# Reading the interface of a minibinder for a PF14024 domain

The target is a bacterial PF14024 domain protein, and the chain used here may be one domain of a larger protein.

Target sequence: MNLEKFWSIIEQIKASDKPEEEIKEILKELQPDEIASYQVHFDTLHKTAYTWALWGAAYIIEGGCSDDGFIDFRYGLIAKGKSVYETALKDPDSLSALPNAWLSNELFGYSALDIYEEKTSKDMPRKDFEAPDSPVGEEWDFNDESENRKKLPKLMEMYWK

Starting minibinder, 64 residues: MTAEEADAEVDRIMATYGPEEALALIIKLRREYDMENPPGGGDPRKALPQSPALKAFVRKHFGQ

This is the structural model for those sequences.
């Protein structure tokens, strides 16, 4: 599948209370090769979102955000759809427009892997997908209130105290 | 305060307040914990992890 089809699938579930469950119903209707192709797009978008700016945003939103927490945050970010994902990637402070930006969704990261195994009785063949050793962009101290207010003023107003 | 004590306080907040007020108090508590107990030289990778109970609470009340 191409990236346009990937996002059209996400569009169907982005308003769900349980996107990690609803996505499985769509994926069950796909051939295993298409499910694997979906996961390639998912992994690529997850890697692309590995930025210091988004991590700083997640840190402010979730009252601290470990590396495992940031993995799950980016799963949930993808689940919000193309518009939210692309806007947040360019400007993480845009997440202040959501009613609640605590996006962590660990289970959403596994939905396609689970369906592929269910349909084939085998683990999904995945390319050797290596995450970068460090996030893209400028690192800063996420406990630095002054720098946080400079970089992410709307999120700071909404979540800090 | 230890990580175990912080998680216990999160549990108490979740049991005491309505979901929106509880989440605001939890965000504040976790931030204050990390500021007072800076993870390994200030590395965000070592910030206080979310407990299983907190993950379940967020999914239940603020699920996407």

The site includes the target's E62 and the loop from G63 to S66, along with the aromatic residues W55, Y59, W102, Y159 and W160. The binder meets it with helix 2, helix 3 and the loop between them. All structures here, and all judgements of whether binding rises, falls or holds steady, are computed rather than measured.

Each variant adds one mutation to the best design so far and is compared with it. Mutated positions always belong to the binder.

## L54I

L54, in helix 3, rests against target W102. Would L54I be expected to bind the target less well?

Yes, it is predicted to bind more weakly. Isoleucine still meets W102, but branching nearer the backbone may suit the helix or the ring less well.

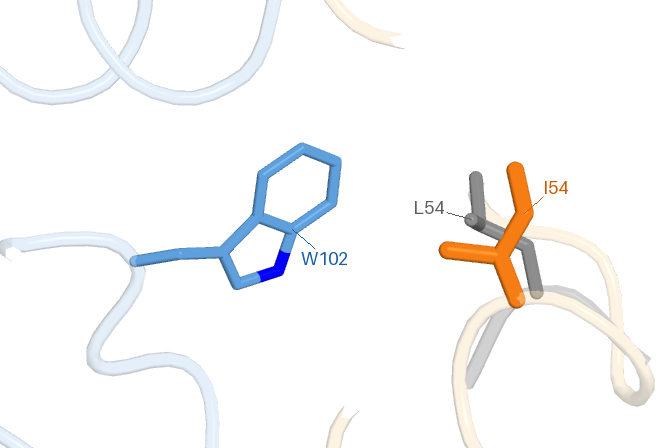
L54I beside target W102, with the old side chain gray, the new one orange and target residues blue. In every panel, a dashed line is a polar contact in that particular model; the description keeps to bonds found in a majority of the models.

## Q50L

Loop residue Q50 hydrogen-bonds to target E62 and lies against W102. Would you expect Q50L to destabilise the complex?

No, predicted stability is about the same, and Q50 stays. Leucine keeps the W102 contact without the hydrogen bond, suggesting that this bond adds little.

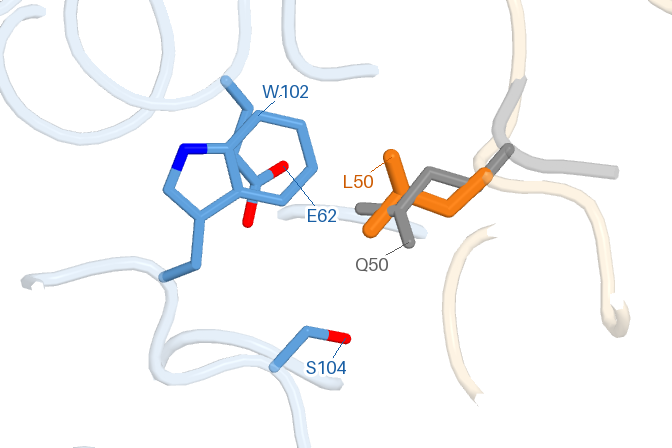
Q50L with target E62, W102 and S104.

## I27V

I27, in helix 2, also contacts target W102. Would skipping I27V mean missing a better binder?

No, predicted binding declines. Valine touches target W102 and G63, but with one carbon fewer it probably fills the space less well.

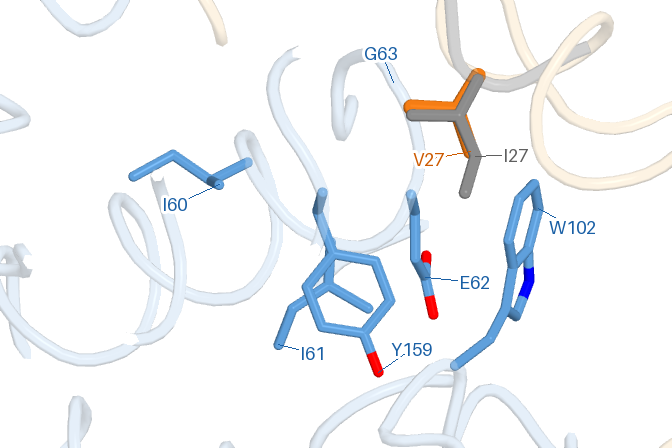
I27V with target G63, W102 and Y159.

## R30N

R30, in helix 2, hydrogen-bonds to the target backbone at E62, G63 and G64. Would R30N make the binder better?

Probably not; it looks far worse, with no reliable bound arrangement. Asparagine is presumably too short to replace arginine's spread of hydrogen-bond donors.

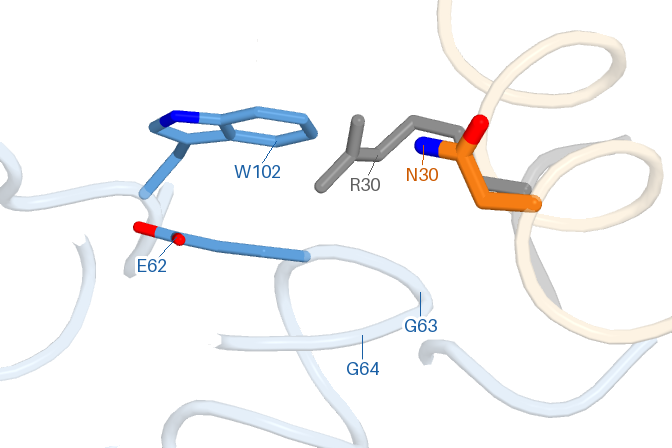
R30N with target E62, G63, G64 and W102.

## A47H

Loop residue A47 sits against target G64 and C65. Would A47H hurt the binder's grip?

Yes, it is predicted to weaken binding greatly. The binder can no longer be placed with confidence, perhaps because a ring cannot fit where a methyl group meets the target loop.

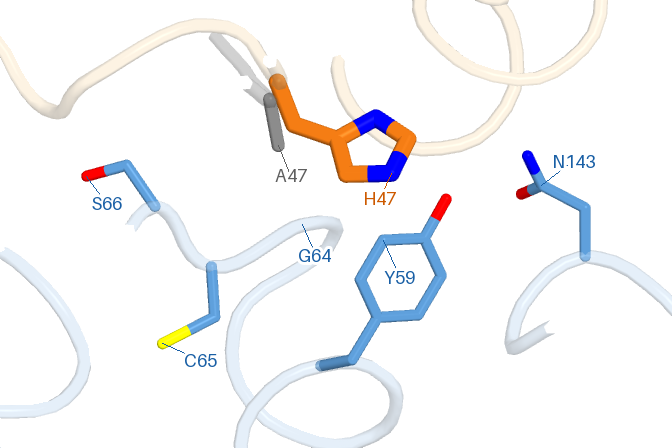
A47H with target Y59, G64, C65 and S66.

## A47L

A47L puts an aliphatic side chain at the same contact with target G64 and C65. Should we anticipate a fall in predicted binding?

Yes, predicted binding is much poorer, again without a dependable pose. Two chemically different replacements fare alike, which points to size as the problem.

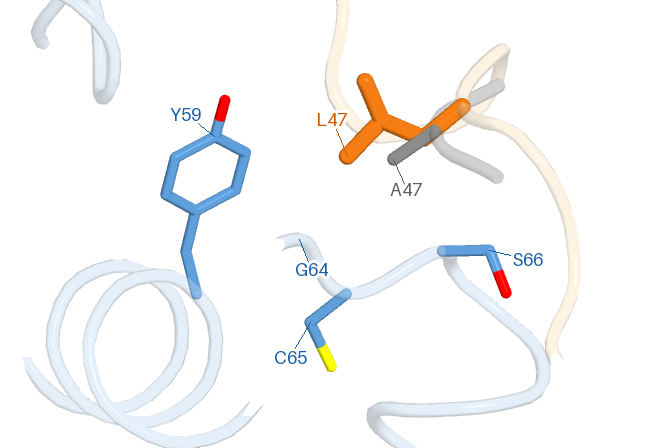
A47L with target Y59, G64, C65 and S66.

## P38L

P38, in the loop after helix 2, has no consistent target contact. Would you expect P38L to destabilise the complex?

No, the complex is predicted to be more stable, and P38L is carried forward. Leucine only grazes target Y59 and N143. Binder R31 gains a backbone-to-backbone hydrogen bond with target G63, while binder D34 loses its bond to Y59. Removing the rigid proline may let this region settle differently.

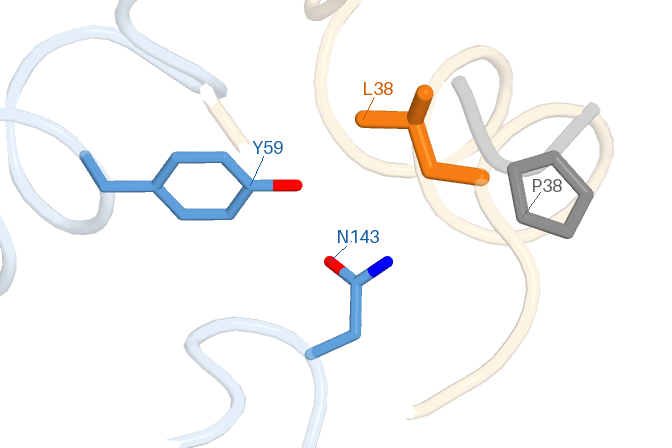
P38L with target Y59 and N143.

## R31L

Besides that bond to G63, R31 in helix 2 hydrogen-bonds to the backbone of target Y159 and leans on W160. Would leaving out R31L cost us a better binder?

No, predicted binding falls steeply, and no convincing pose emerges. Leucine is hydrophobic but lacks arginine's reach and donors, which are probably needed here.

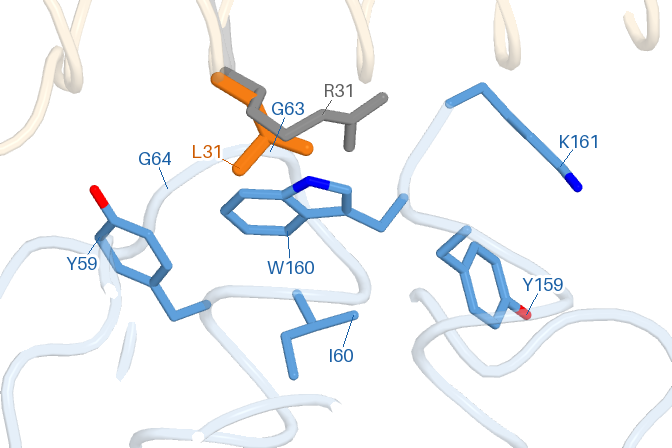
R31L with target G63, Y159, W160 and K161.

## K55R

K55, in helix 3, forms a salt bridge with target E106. Would K55R improve the binder?

Probably not; it looks worse. The bridge survives, but hydrogen bonds from binder R30 to target G64 and from binder R31 to target G63 disappear. The bulkier group may shift the binder on the target loop.

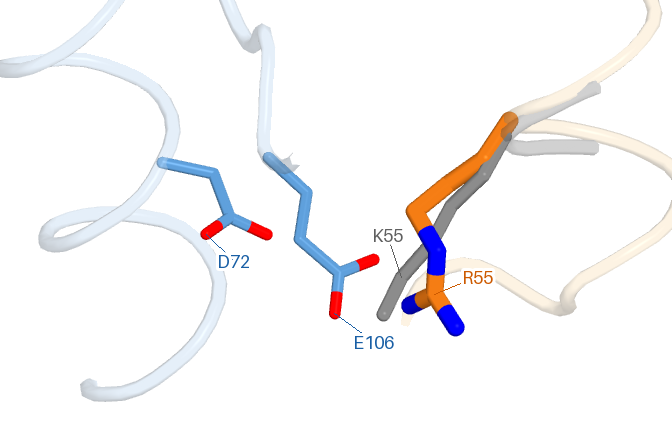
K55R with target D72 and E106.

## V10I

V10 lies in helix 1 and makes no lasting contact with the target. Would V10I loosen the binder's grip?

No, it is predicted to improve it greatly, and V10I joins P38L. Isoleucine also stays off the target, though binder D34 now rests on target Y59. The contacts do not explain so large a gain; better packing within the binder is one possibility.

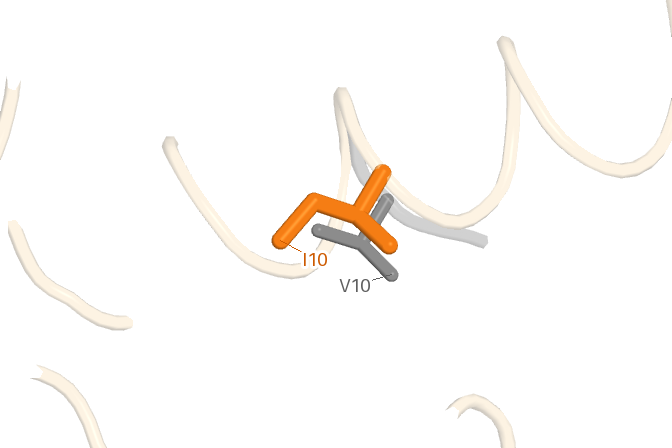
V10I, with no target residue near enough to draw.

## R31M

R31 now hydrogen-bonds to the target backbone at G63, Y159 and K161, and lies against W160. Would R31M be expected to bind less well than the best design so far?

Yes, predicted binding is far weaker. Methionine touches G63 and W160 but makes none of those bonds, so a long, flexible side chain seems insufficient.

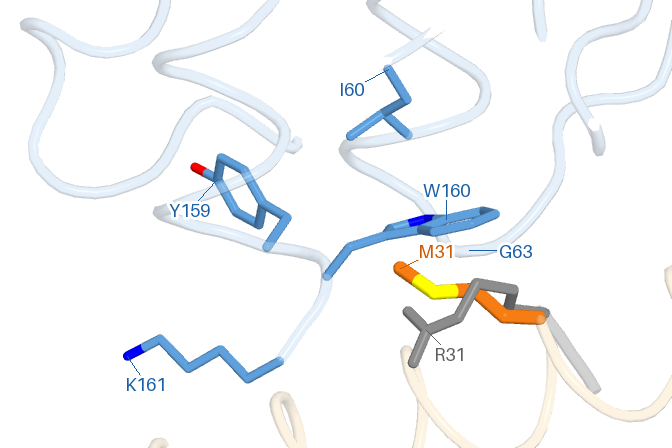
R31M with target G63, Y159, W160 and K161.

## P49L

Loop residue P49 just brushes target S66. Would you expect P49L to make the complex less stable?

Yes, severe destabilisation is predicted, and the binder's placement becomes uncertain. This proline may hold the loop in the shape that presents binder A47 to the target.

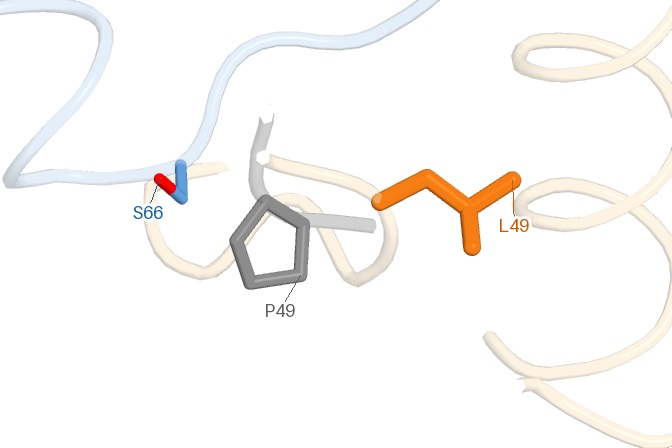
P49L with target S66.

## R31E

R31E reverses the charge of the side chain that reaches target Y159, W160 and K161. If we dropped this variant, would we miss a better binder?

No, computed binding is far worse, with no trustworthy pose. Glutamate cannot donate hydrogen bonds to backbone carbonyls and may repel them.

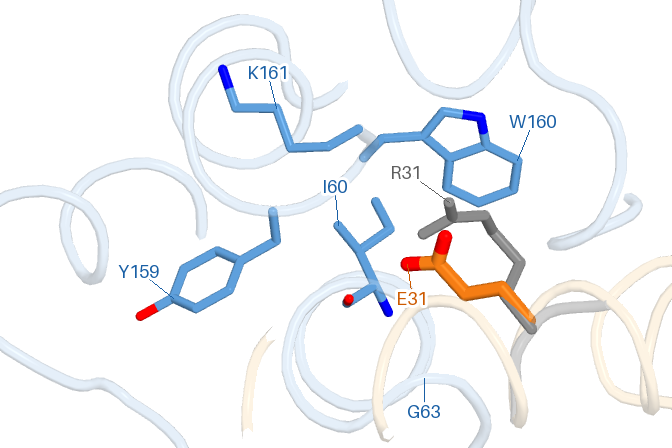
R31E with target G63, Y159, W160 and K161.

## Q64L

The binder's last residue, Q64, lightly touches target S16, D17, K80, N100, L103 and N105. Would Q64L make a better binder?

Probably not; it looks much worse. Leucine settles on L103, while binder R31 loses its bond to target K161 and binder M35 leaves target W160. These mostly polar surroundings may prefer glutamine, though the contacts hardly account for the size of the drop.

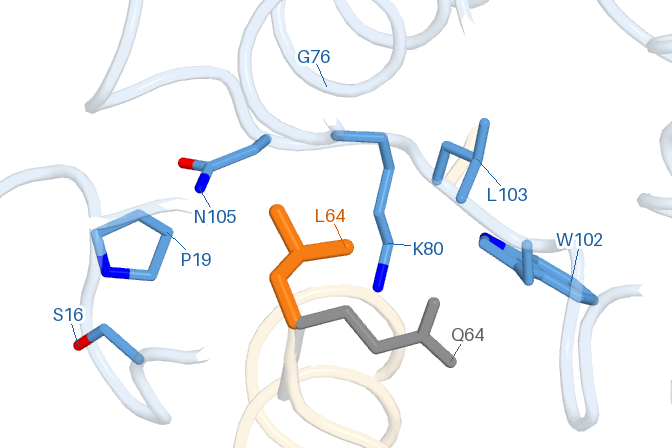
Q64L with target S16, K80, L103 and N105.

## D34N

D34, in helix 2, rests on target Y59. Would D34N hurt the binder's hold?

No, it is expected to strengthen it, and D34N is kept alongside P38L and V10I. N34 hydrogen-bonds to the backbone of target G63, and its own backbone bonds to target N143. The likely advantage is that an amide can donate a hydrogen bond where a carboxylate cannot.

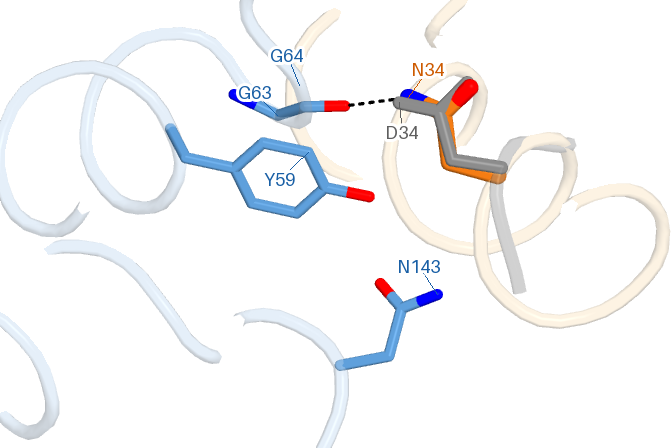
D34N with target Y59, G63, G64 and N143.

## R31F

R31 still bonds to target G63, Y159 and K161 while lying on W160. Would the aromatic ring of R31F be expected to reduce binding?

Yes, a large reduction is predicted. Phenylalanine contacts target Y59, I60, G63 and W160, but the hydrogen bonds vanish, as does the one from binder N34 to target N143. Hydrophobic contact apparently cannot compensate.

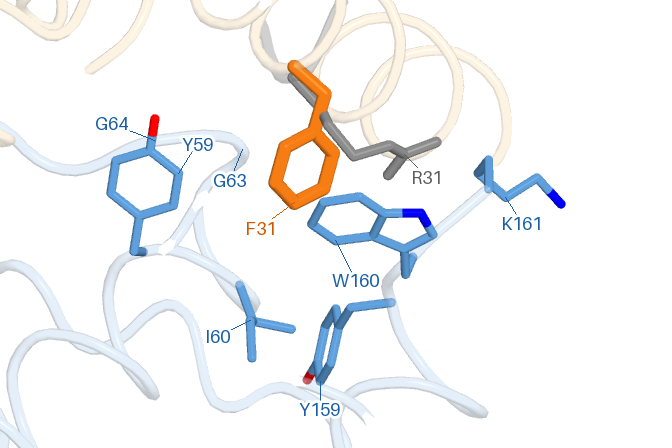
R31F with target Y59, I60, G63 and W160.

## L23Y

L23, in helix 2, sits against target W102. Would you expect L23Y to destabilise the complex?

Yes, the modelled complex is less stable. Tyrosine keeps W102, reaches target Y159 and hydrogen-bonds to target N100, so the contacts do not explain the decline. Accommodating a larger, more polar group may carry a cost.

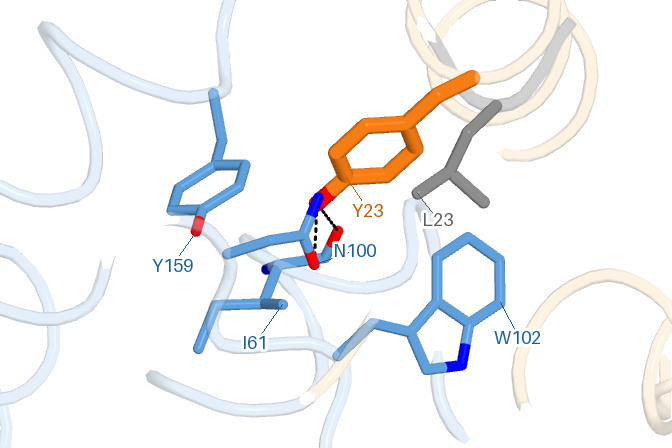
L23Y with target I61, N100, W102 and Y159.

## R30A

R30 now bonds to the backbone of target E62 and G64 and lies over G63. Would passing over R30A mean missing a better binder?

No, predicted binding drops sharply. Alanine only skims E62 and G63. As with R30N, a short side chain seems unable to span this loop.

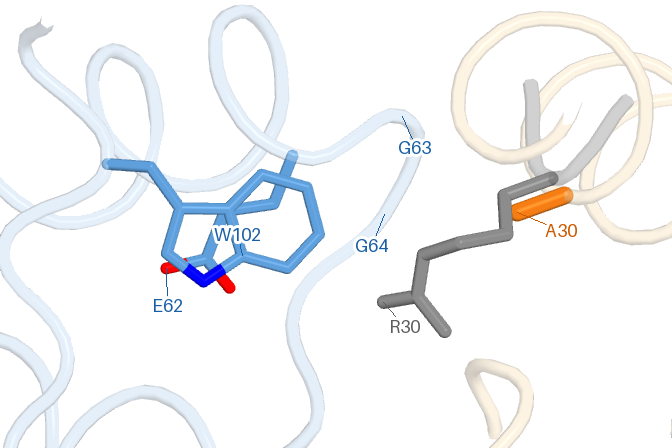
R30A with target E62, G63, G64 and W102.

## Q50A

Q50 now hydrogen-bonds to target E62 and S104 and touches W102. Would Q50A make the binder better?

Probably not; it looks about unchanged, so Q50 remains. Alanine makes no persistent target contact. Together with Q50L, this suggests that a well-connected side chain can still be dispensable.

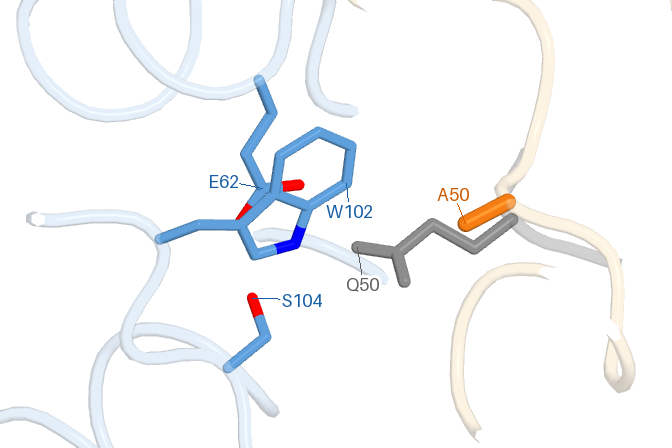
Q50A with target E62, W102 and S104.

## V10I, P38L and D34N together

The best design overall carries these three mutations. It ranks far above the start, and its interface is predicted with confidence.

Final sequence: MTAEEADAEIDRIMATYGPEEALALIIKLRREYNMENLPGGGDPRKALPQSPALKAFVRKHFGQ

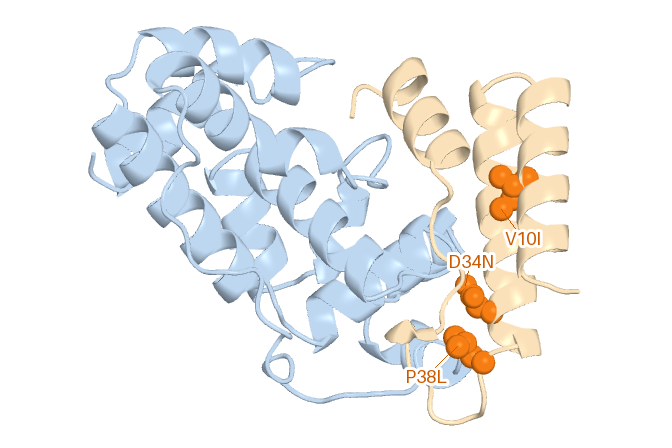
The final complex, with the target pale blue, the binder pale orange and the side chains changed by V10I, P38L and D34N as orange spheres.

## What this target wants from a binder

The predictions favor hydrogen-bond donors facing the target's backbone: arginine at binder position 30 for target E62 and G64, arginine at 31 for target Y159 and K161, and asparagine over aspartate at 34 for target G63. Around target W102, they favor the aliphatic side chains of binder L23, I27 and L54, and opposite target E106 they prefer lysine at 55.

Binder shape appears to matter too. The predictions favor a small residue at 47, proline at 49, leucine over proline at 38 and isoleucine at 10, while position 50 tolerates both leucine and alanine.

They argue against shortening R30, making R31 hydrophobic or acidic, enlarging A47, putting leucine at 49 or 64, and reshaping the side chains at 23, 27 and 54, even when the replacement makes more contacts.